# A nanobody against a Nocardia excisionase family protein

The target was an excisionase family DNA-binding protein from Nocardia, possibly a single domain of it. The site combined a largely hydrophobic helical surface with adjoining loops. All structures and binding outcomes here were computed, and none came from an assay.

Target sequence: MNDKQLYEVLLRLDAAPTISVDDFALLVGIGRSTAYAAIAAGEVPSVRVGRRVRVPSAWVQSQLHRDGRQSDSQSVDRS

Starting nanobody: QVQLVESGGGLVQPGRSLRLSCAASGYISSIFLMAWYRQAPGKQRELVASIFRGGTTDYADSVKGRFTISRDNGKNTVYLQMNSLKPEDTAVYYCNVIRYEYWGQGTQVTVSS

A model of the two together, with the target as the first chain:
């Protein structure tokens, strides 16, 4: 995955409540089939949005330590 | 900040085995995915293997059946058992956690007659 693809995936992650399984796989550097296997094994949460399986953005953000609530708490040390 | 320390590399003859370790420390509460990458001189860094907290694994085709990734969740440590080593496995091996910005310094593996 090149830097442009990564940046675009991170933008989608920040903008929406879920991301595609393909975006999740790109973010973490695994194959699509492995991402679906991890979902089936219960290691990665999923929701259905219409006919599609999606990964909750908040969960992904917490695993990347990009959770705004967590970061904001630590970064507001100046208050 | 997360710190990653790889160990276990060395010089070995073809057909032999090595076991790499990577310990993660710092501000980490839970690491759901740990991985090994490698980079040979003049080549791009490539994924070798990854493992989820619950044990689901992924391997590059070039190492399937020869390499085994495992982890100890209590220690935030990932291992790579490398069997039947070939000269083309020669590279610096890096461990990585899901936060793609955290890399260790790497450990050299050289497979040579």
């Amino acid at each position: 995955m090149n830097d442009k693809q990564l940046y675009e995936v991170l933008l989608r992650l920040d903008a929406a409540p879920t991301i595609s399984v393909d975006d999740f796989a790109l973010l973490v550097g695994i194959g699509r089939s492995t991402a679906y296997a991890a979902i089936a094994a219960g290691e990665v949460p999923s929701v259905r949005v219409g006919r599609r399986v999606r990964v909750p953005s908040a969960w992904v953000q917490s695993q990347l330590h990009r959770d705004g609530r967590q970061s904001d708490s630590q970064s507001v040390d100046r208050s | 900040q997360v710190q990653l320390v790889e160990s276990g590399g060395g010089l070995v003859q073809p057909g032999r085995s090595l076991r790499l370790s990577c310990a993660a420390s710092g501000y980490i509460s839970s690491i759901f995915l740990m991985a090994w990458y490698r980079q040979a001189p003049g080549k791009q860094r490539e994924l070798v293997a990854s493992i989820f907290r619950g044990g689901t694994t992924d391997y590059a085709d070039s190492v399937k059946g020869r390499f085994t990734i495992s982890r100890d969740n209590g220690k935030n440590t990932v291992y790579l058992q490398m069997n039947s080593l070939k000269p083309e496995d020669t590279a610096v091996y890096y461990c990585n956690v899901i936060r793609y910005e955290y890399w260790g310094q790497g450990t050299q593996v050289t497979v040579s007659s």

Numbering runs sequentially along each chain, without an antibody scheme. Mutations were always in the binder, and each variant was built on and compared with the incumbent, the best design so far.

## F to H at 52, D to A at 58, I to L at 98

In CDR2, F52 lay against the target's I30, A38, E43 and V44, while D58 hydrogen-bonded to target T34 and the G31 backbone. In CDR3, I98 touched target V28, Q63 and L64. Carrying H, A and L at these positions, the binder was predicted to attach far less firmly.

No reliable pose emerged. A more polar ring and the loss of hydrogen bonds were both plausible costs, but the mutations could not be separated.

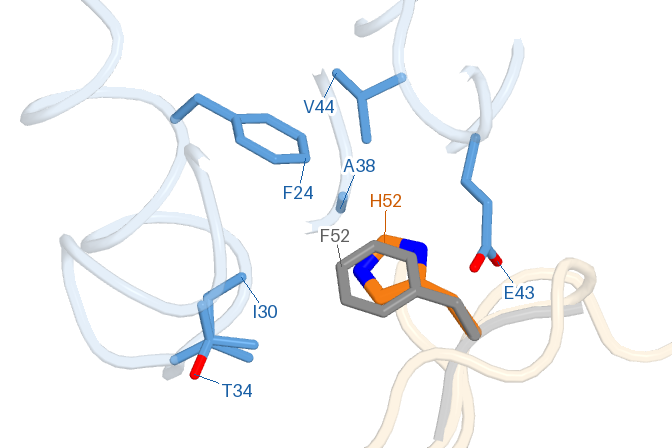
F to H at position 52, overlaid on the earlier pose, with the old side chain gray, the new one orange and target residues, including I30, A38 and V44, blue. Here and below, any dashes link polar atoms that lie close in one sampled model; the discussion ignores those that don't recur across predictions.

## S to D at position 50

S50, in CDR2, only grazed the target's I30. Computationally, the binder carrying D bound comparably to the incumbent, which stayed.

The aspartate also just brushed I30. The pose shifted, and among other changes binder F52 traded target V44 for T34. This peripheral position apparently had room for a charge but little use for it.

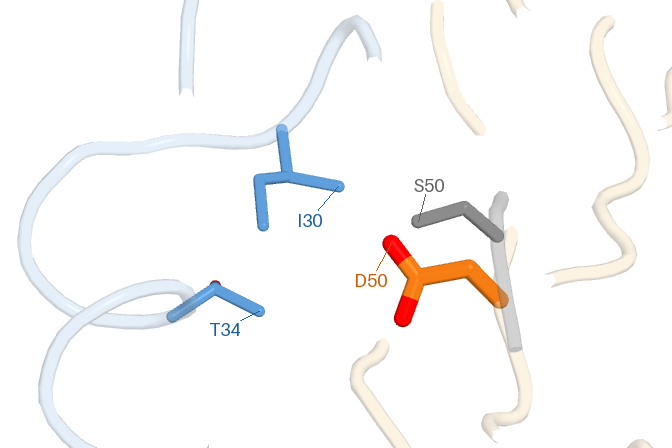
S to D at position 50, beside target I30 and T34.

## F to G at position 32

F32, in CDR1, rested on the target's F24, W59 and Q63. The glycine variant was predicted to bind much less strongly than the incumbent.

It had no dependable pose. Removing the side chain probably left the target's aromatic patch without a hydrophobic partner.

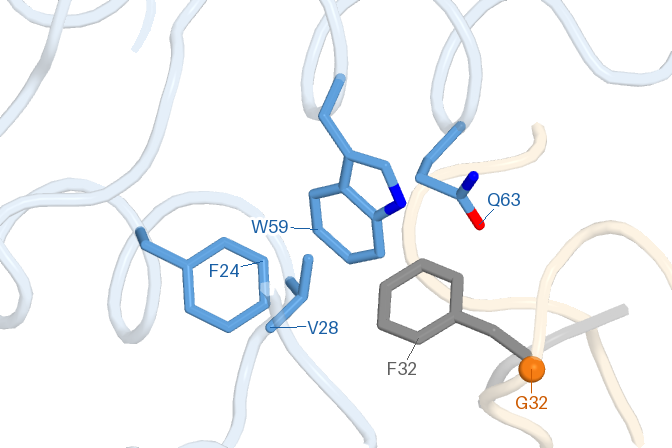
F to G at position 32, with target F24, V28, W59 and Q63.

## G to S at position 55

G55, in CDR2, made only glancing contact with the target's E43. With serine in place, the binder matched the incumbent in the predictions, and glycine was retained.

S55 formed a backbone hydrogen bond to E43, and binder T56 gained contact with target A38. Neither addition brought a discernible advantage.

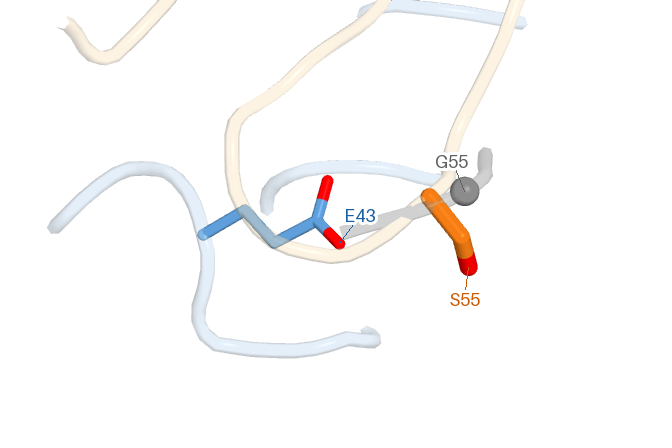
G to S at position 55, next to target E43.

## T to D at position 56

T56, in CDR2, hydrogen-bonded to the target's E43 through both backbone and side chain. Introducing aspartate was expected to weaken binding sharply.

The variant could not be placed with confidence. The likely trouble was that a hydroxyl donating to the glutamate had become a carboxylate repelling it.

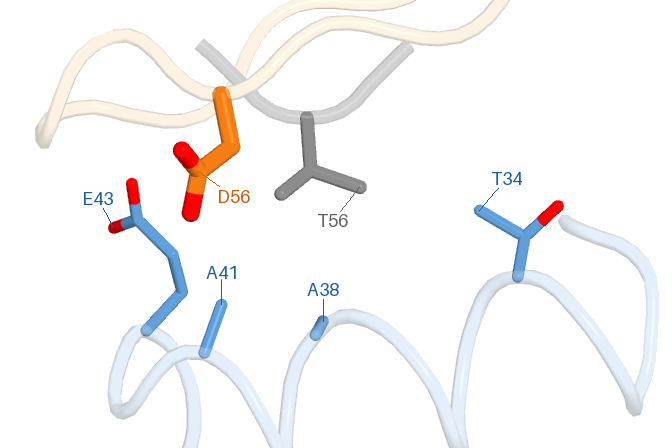
T to D at position 56, near target A38, A41 and E43.

## Y to A at 27, T to N at 56

Y27, in CDR1, brushed the target's H65, and T56 still held target E43. Per the model, binding after the changes to A and N moved downward.

The pose was again uncertain. Asparagine can donate hydrogen bonds but may not have reproduced threonine's geometry, although losing the tyrosine could also have been responsible.

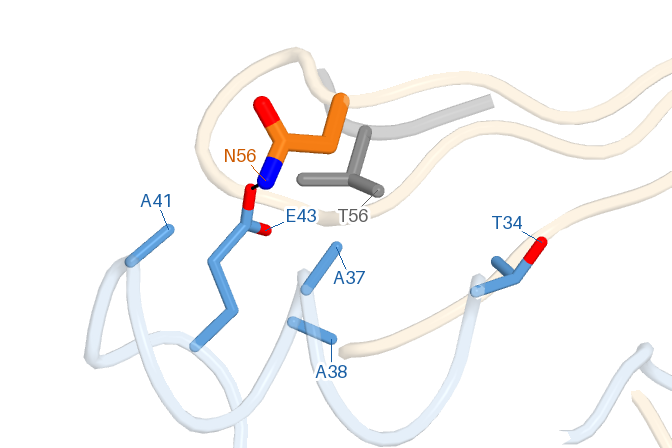
T to N at position 56, near target T34, A38 and E43.

## G to K at 54, I to N at 98, Y to Q at 100

G54, in CDR2, made a backbone hydrogen bond to the target's E43. In CDR3, I98 lay on target V28, Q63 and L64, and Y100 had no persistent contact. Carrying K, N and Q, the binder was predicted to attach more firmly, and it became the incumbent.

The pose shifted. K54 kept the backbone bond, lay along target G42 and E43, and hydrogen-bonded to the G42 backbone. N98 bonded to the target's Q63 backbone, while Q100 stayed free. Binder F32 reached target L64, F52 reached F24, and the G55 backbone bonded to E43. This variant alone could not apportion the credit.

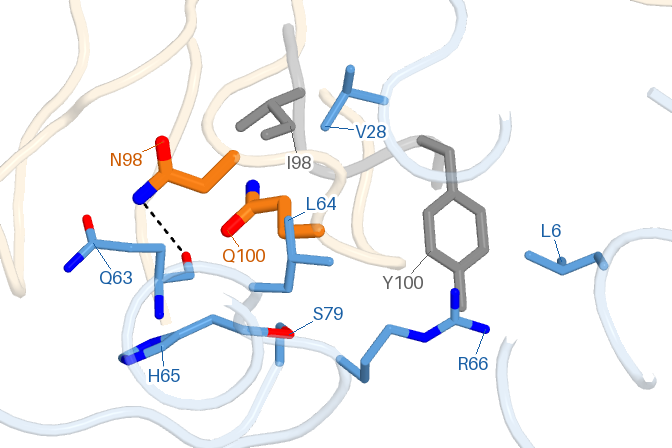
I to N at position 98 and Y to Q at position 100, near target V28, Q63 and L64.

## K to G at position 54

This reversion removed the lysine lying along the target's G42 and E43. Computationally, it bound unfavorably compared with the incumbent, so K54 stayed.

Glycine scarcely reached E43, and binder R53 lost its backbone bond to that glutamate, while T56 no longer packed against it. The lysine therefore contributed in its own right, perhaps by steadying CDR2 on the target loop and placing a positive charge near an acid.

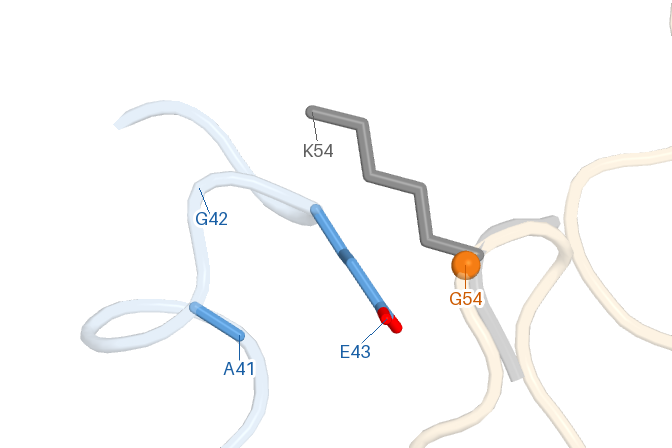
K to G at position 54, with target A41, G42 and E43.

## R to G at position 99

R99, in CDR3, lay across the target's L27, V28 and L64 and hydrogen-bonded to the L27 backbone. The glycine variant was predicted to bind more strongly and replaced the incumbent.

G99 only skimmed L27 and V28. In a shifted pose, binder Q100 settled onto target L64, while binder L47, F52 and T56 lost contact with G29, F24 and A38, respectively. The contacts alone did not explain the gain. Possibly a bulky cation was an awkward fit on this hydrophobic surface, or glycine let the loop relax.

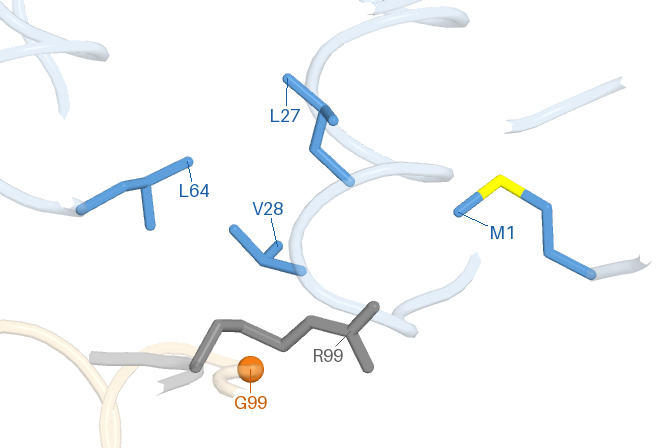
R to G at position 99, facing target L27, V28 and L64.

## Y to M at 27, F to K at 52

Y27 lightly touched the target's H65, and F52 covered target I30, A38, E43 and V44. With M and K in place, the binder fell far short of the incumbent in the predictions.

No credible pose was found. I suspect the charge placed among nonpolar groups at 52, though the methionine's effect was not isolated.

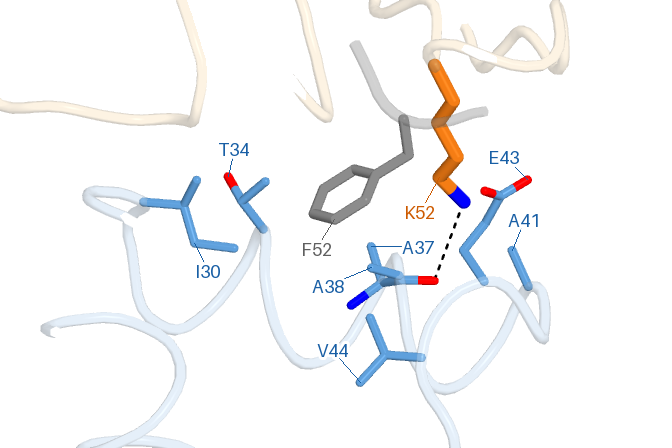
F to K at position 52, among target I30, A38, E43 and V44.

## F to L at position 32

F32 now touched the target's F24, V28, W59 and Q63. Introducing leucine was expected to improve binding, and the mutation was carried forward.

L32 gave up V28 but kept the rest. Binder R53 gained a hydrogen bond to target Q63, and N98 replaced Q100 against target L64. Taken with the glycine variant, this suggested that the patch needed hydrophobic bulk but no ring, and that leucine let its neighbors sit better.

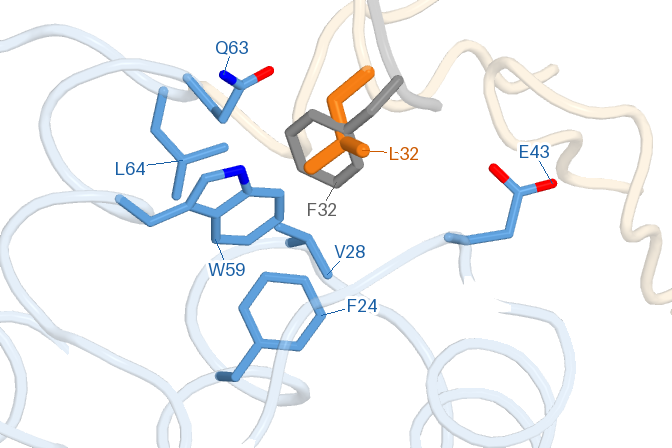
F to L at position 32, against target F24, W59 and Q63.

## G to F at position 99

G99 was in faint contact with the target's L27 and V28. Per the model, binding with phenylalanine dropped steeply relative to the incumbent.

The variant had no trustworthy pose. Hydrophobic neighbors might seem to invite a ring, but space or backbone freedom was probably limiting. Flexible arginine had been accommodated in an earlier pose, whereas a rigid ring may have had nowhere to go.

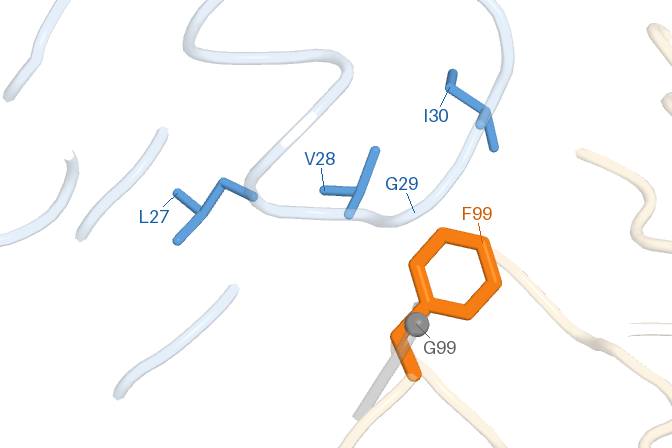
G to F at position 99, beside target L27, V28, G29 and I30.

## Y to H at position 27

By now Y27 had no lasting contact with the target. Carrying histidine, the binder was predicted to attach less firmly, and tyrosine stayed.

H27 grazed target R66, and binder L32 lost contact with target Q63. The tyrosine may have supported the shape of CDR1, an indirect role consistent with the earlier variants that replaced it.

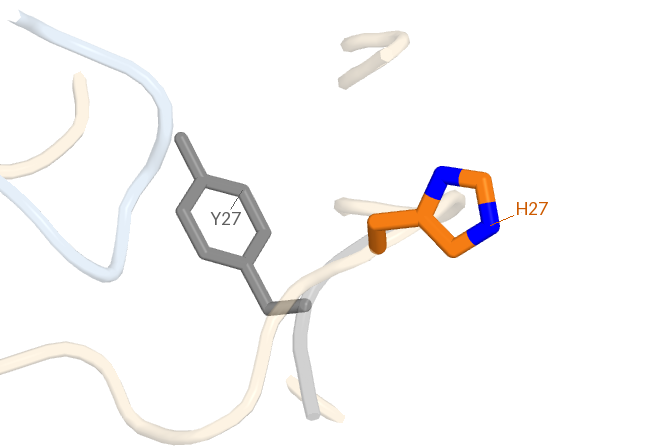
Y to H at position 27, with the old binder overlaid on the new pose and no target residue near enough to draw.

## T to A at 57, E to D at 101

Neither T57 in CDR2 nor E101 in CDR3 touched the target consistently. Computationally, the binder carrying A and D bound favorably compared with the incumbent, and both mutations were kept.

The new residues made no stable contact either. Binder T56 gained target A41, while Q100 lost a hydrogen bond to the target's L64 backbone. These changes offered no clear explanation, and neither mutation was tested alone.

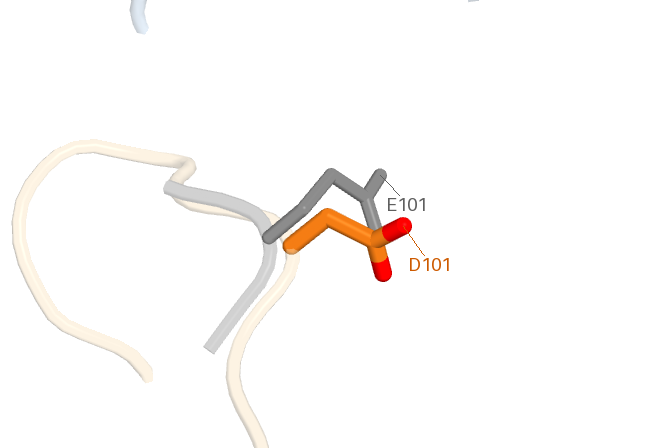
E to D at position 101, with no target residue near enough to draw.

## S to T at 50, R to L at 53

In CDR2, S50 brushed the target's I30 and T34, while R53 hydrogen-bonded to target Q63 and, through its backbone, to E43. The variant with T and L was predicted to bind far less strongly than the incumbent.

T50 made the same light contacts, and L53 kept only the backbone bond. Binder F52 lost target F24, although Q100 regained its bond to L64. Since position 50 had tolerated aspartate, losing arginine was the likelier cause, but threonine's branching could not be excluded.

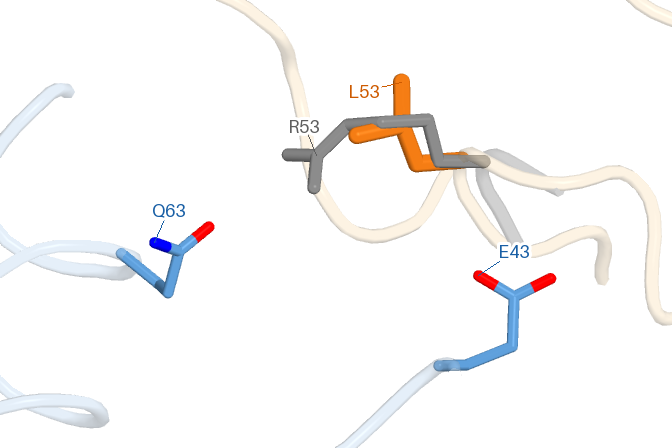
R to L at position 53, with target E43 and Q63.

## D to E at position 58

D58 sat against the target's T34 and hydrogen-bonded to it. With glutamate in place, the binder underperformed the incumbent in the predictions, and aspartate remained.

E58 still touched T34 but lost the hydrogen bond. The charge was unchanged, so the extra methylene probably carried the carboxylate past its partner.

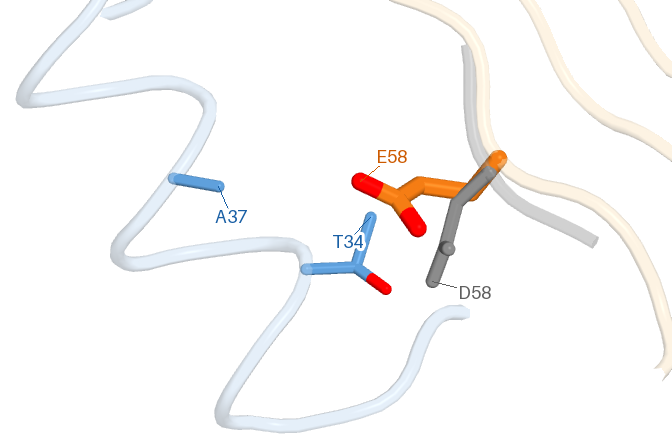
D to E at position 58, with target T34 and A37.

## The best design and what the target favored

The best design was the variant that introduced A57 and D101, which also carried L32, K54, N98, G99 and Q100. It was predicted to bind far better than the starting nanobody, with a confidently modelled interface.

Final nanobody: QVQLVESGGGLVQPGRSLRLSCAASGYISSILLMAWYRQAPGKQRELVASIFRKGTADYADSVKGRFTISRDNGKNTVYLQMNSLKPEDTAVYYCNVNGQDYWGQGTQVTVSS

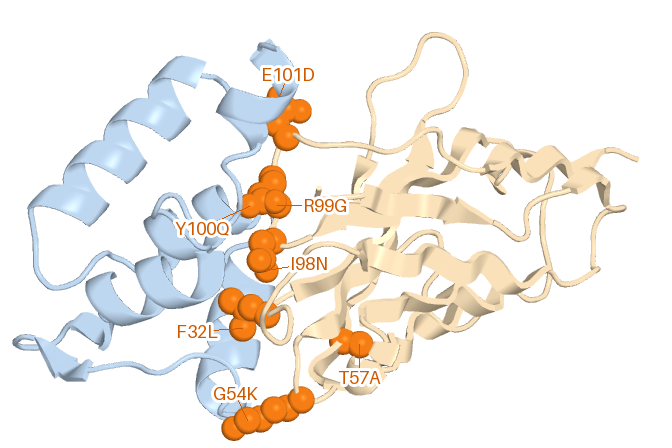
The final complex, with the target pale blue, the binder pale orange and side chains that differ from the start as orange spheres.

The predictions favored hydrophobic cover of the target's helical surface. Leucine suited binder position 32 best of those tried, against target F24, W59 and Q63, with binder L33 on target V28. Binder F52 covered target F24, I30, A38 and V44, and its polar replacements fared badly, although only in combinations.

They also favored CDR2 wrapped around the target's E43, with backbone hydrogen bonds from binder positions 53 to 56. Here the preferred side chains were threonine at 56 for its hydroxyl, lysine at 54 reaching the G42 backbone, and probably arginine at 53 reaching Q63. A short aspartate at 58 suited target T34. In CDR3, glycine was preferred at 99, beside N98 resting on target L64.

The predictions argued against an acid at 56, a longer acid at 58, glycine at 32 or 54, and a bulky ring at 99. They also favored keeping Y27, even though it made no steady contact with the target.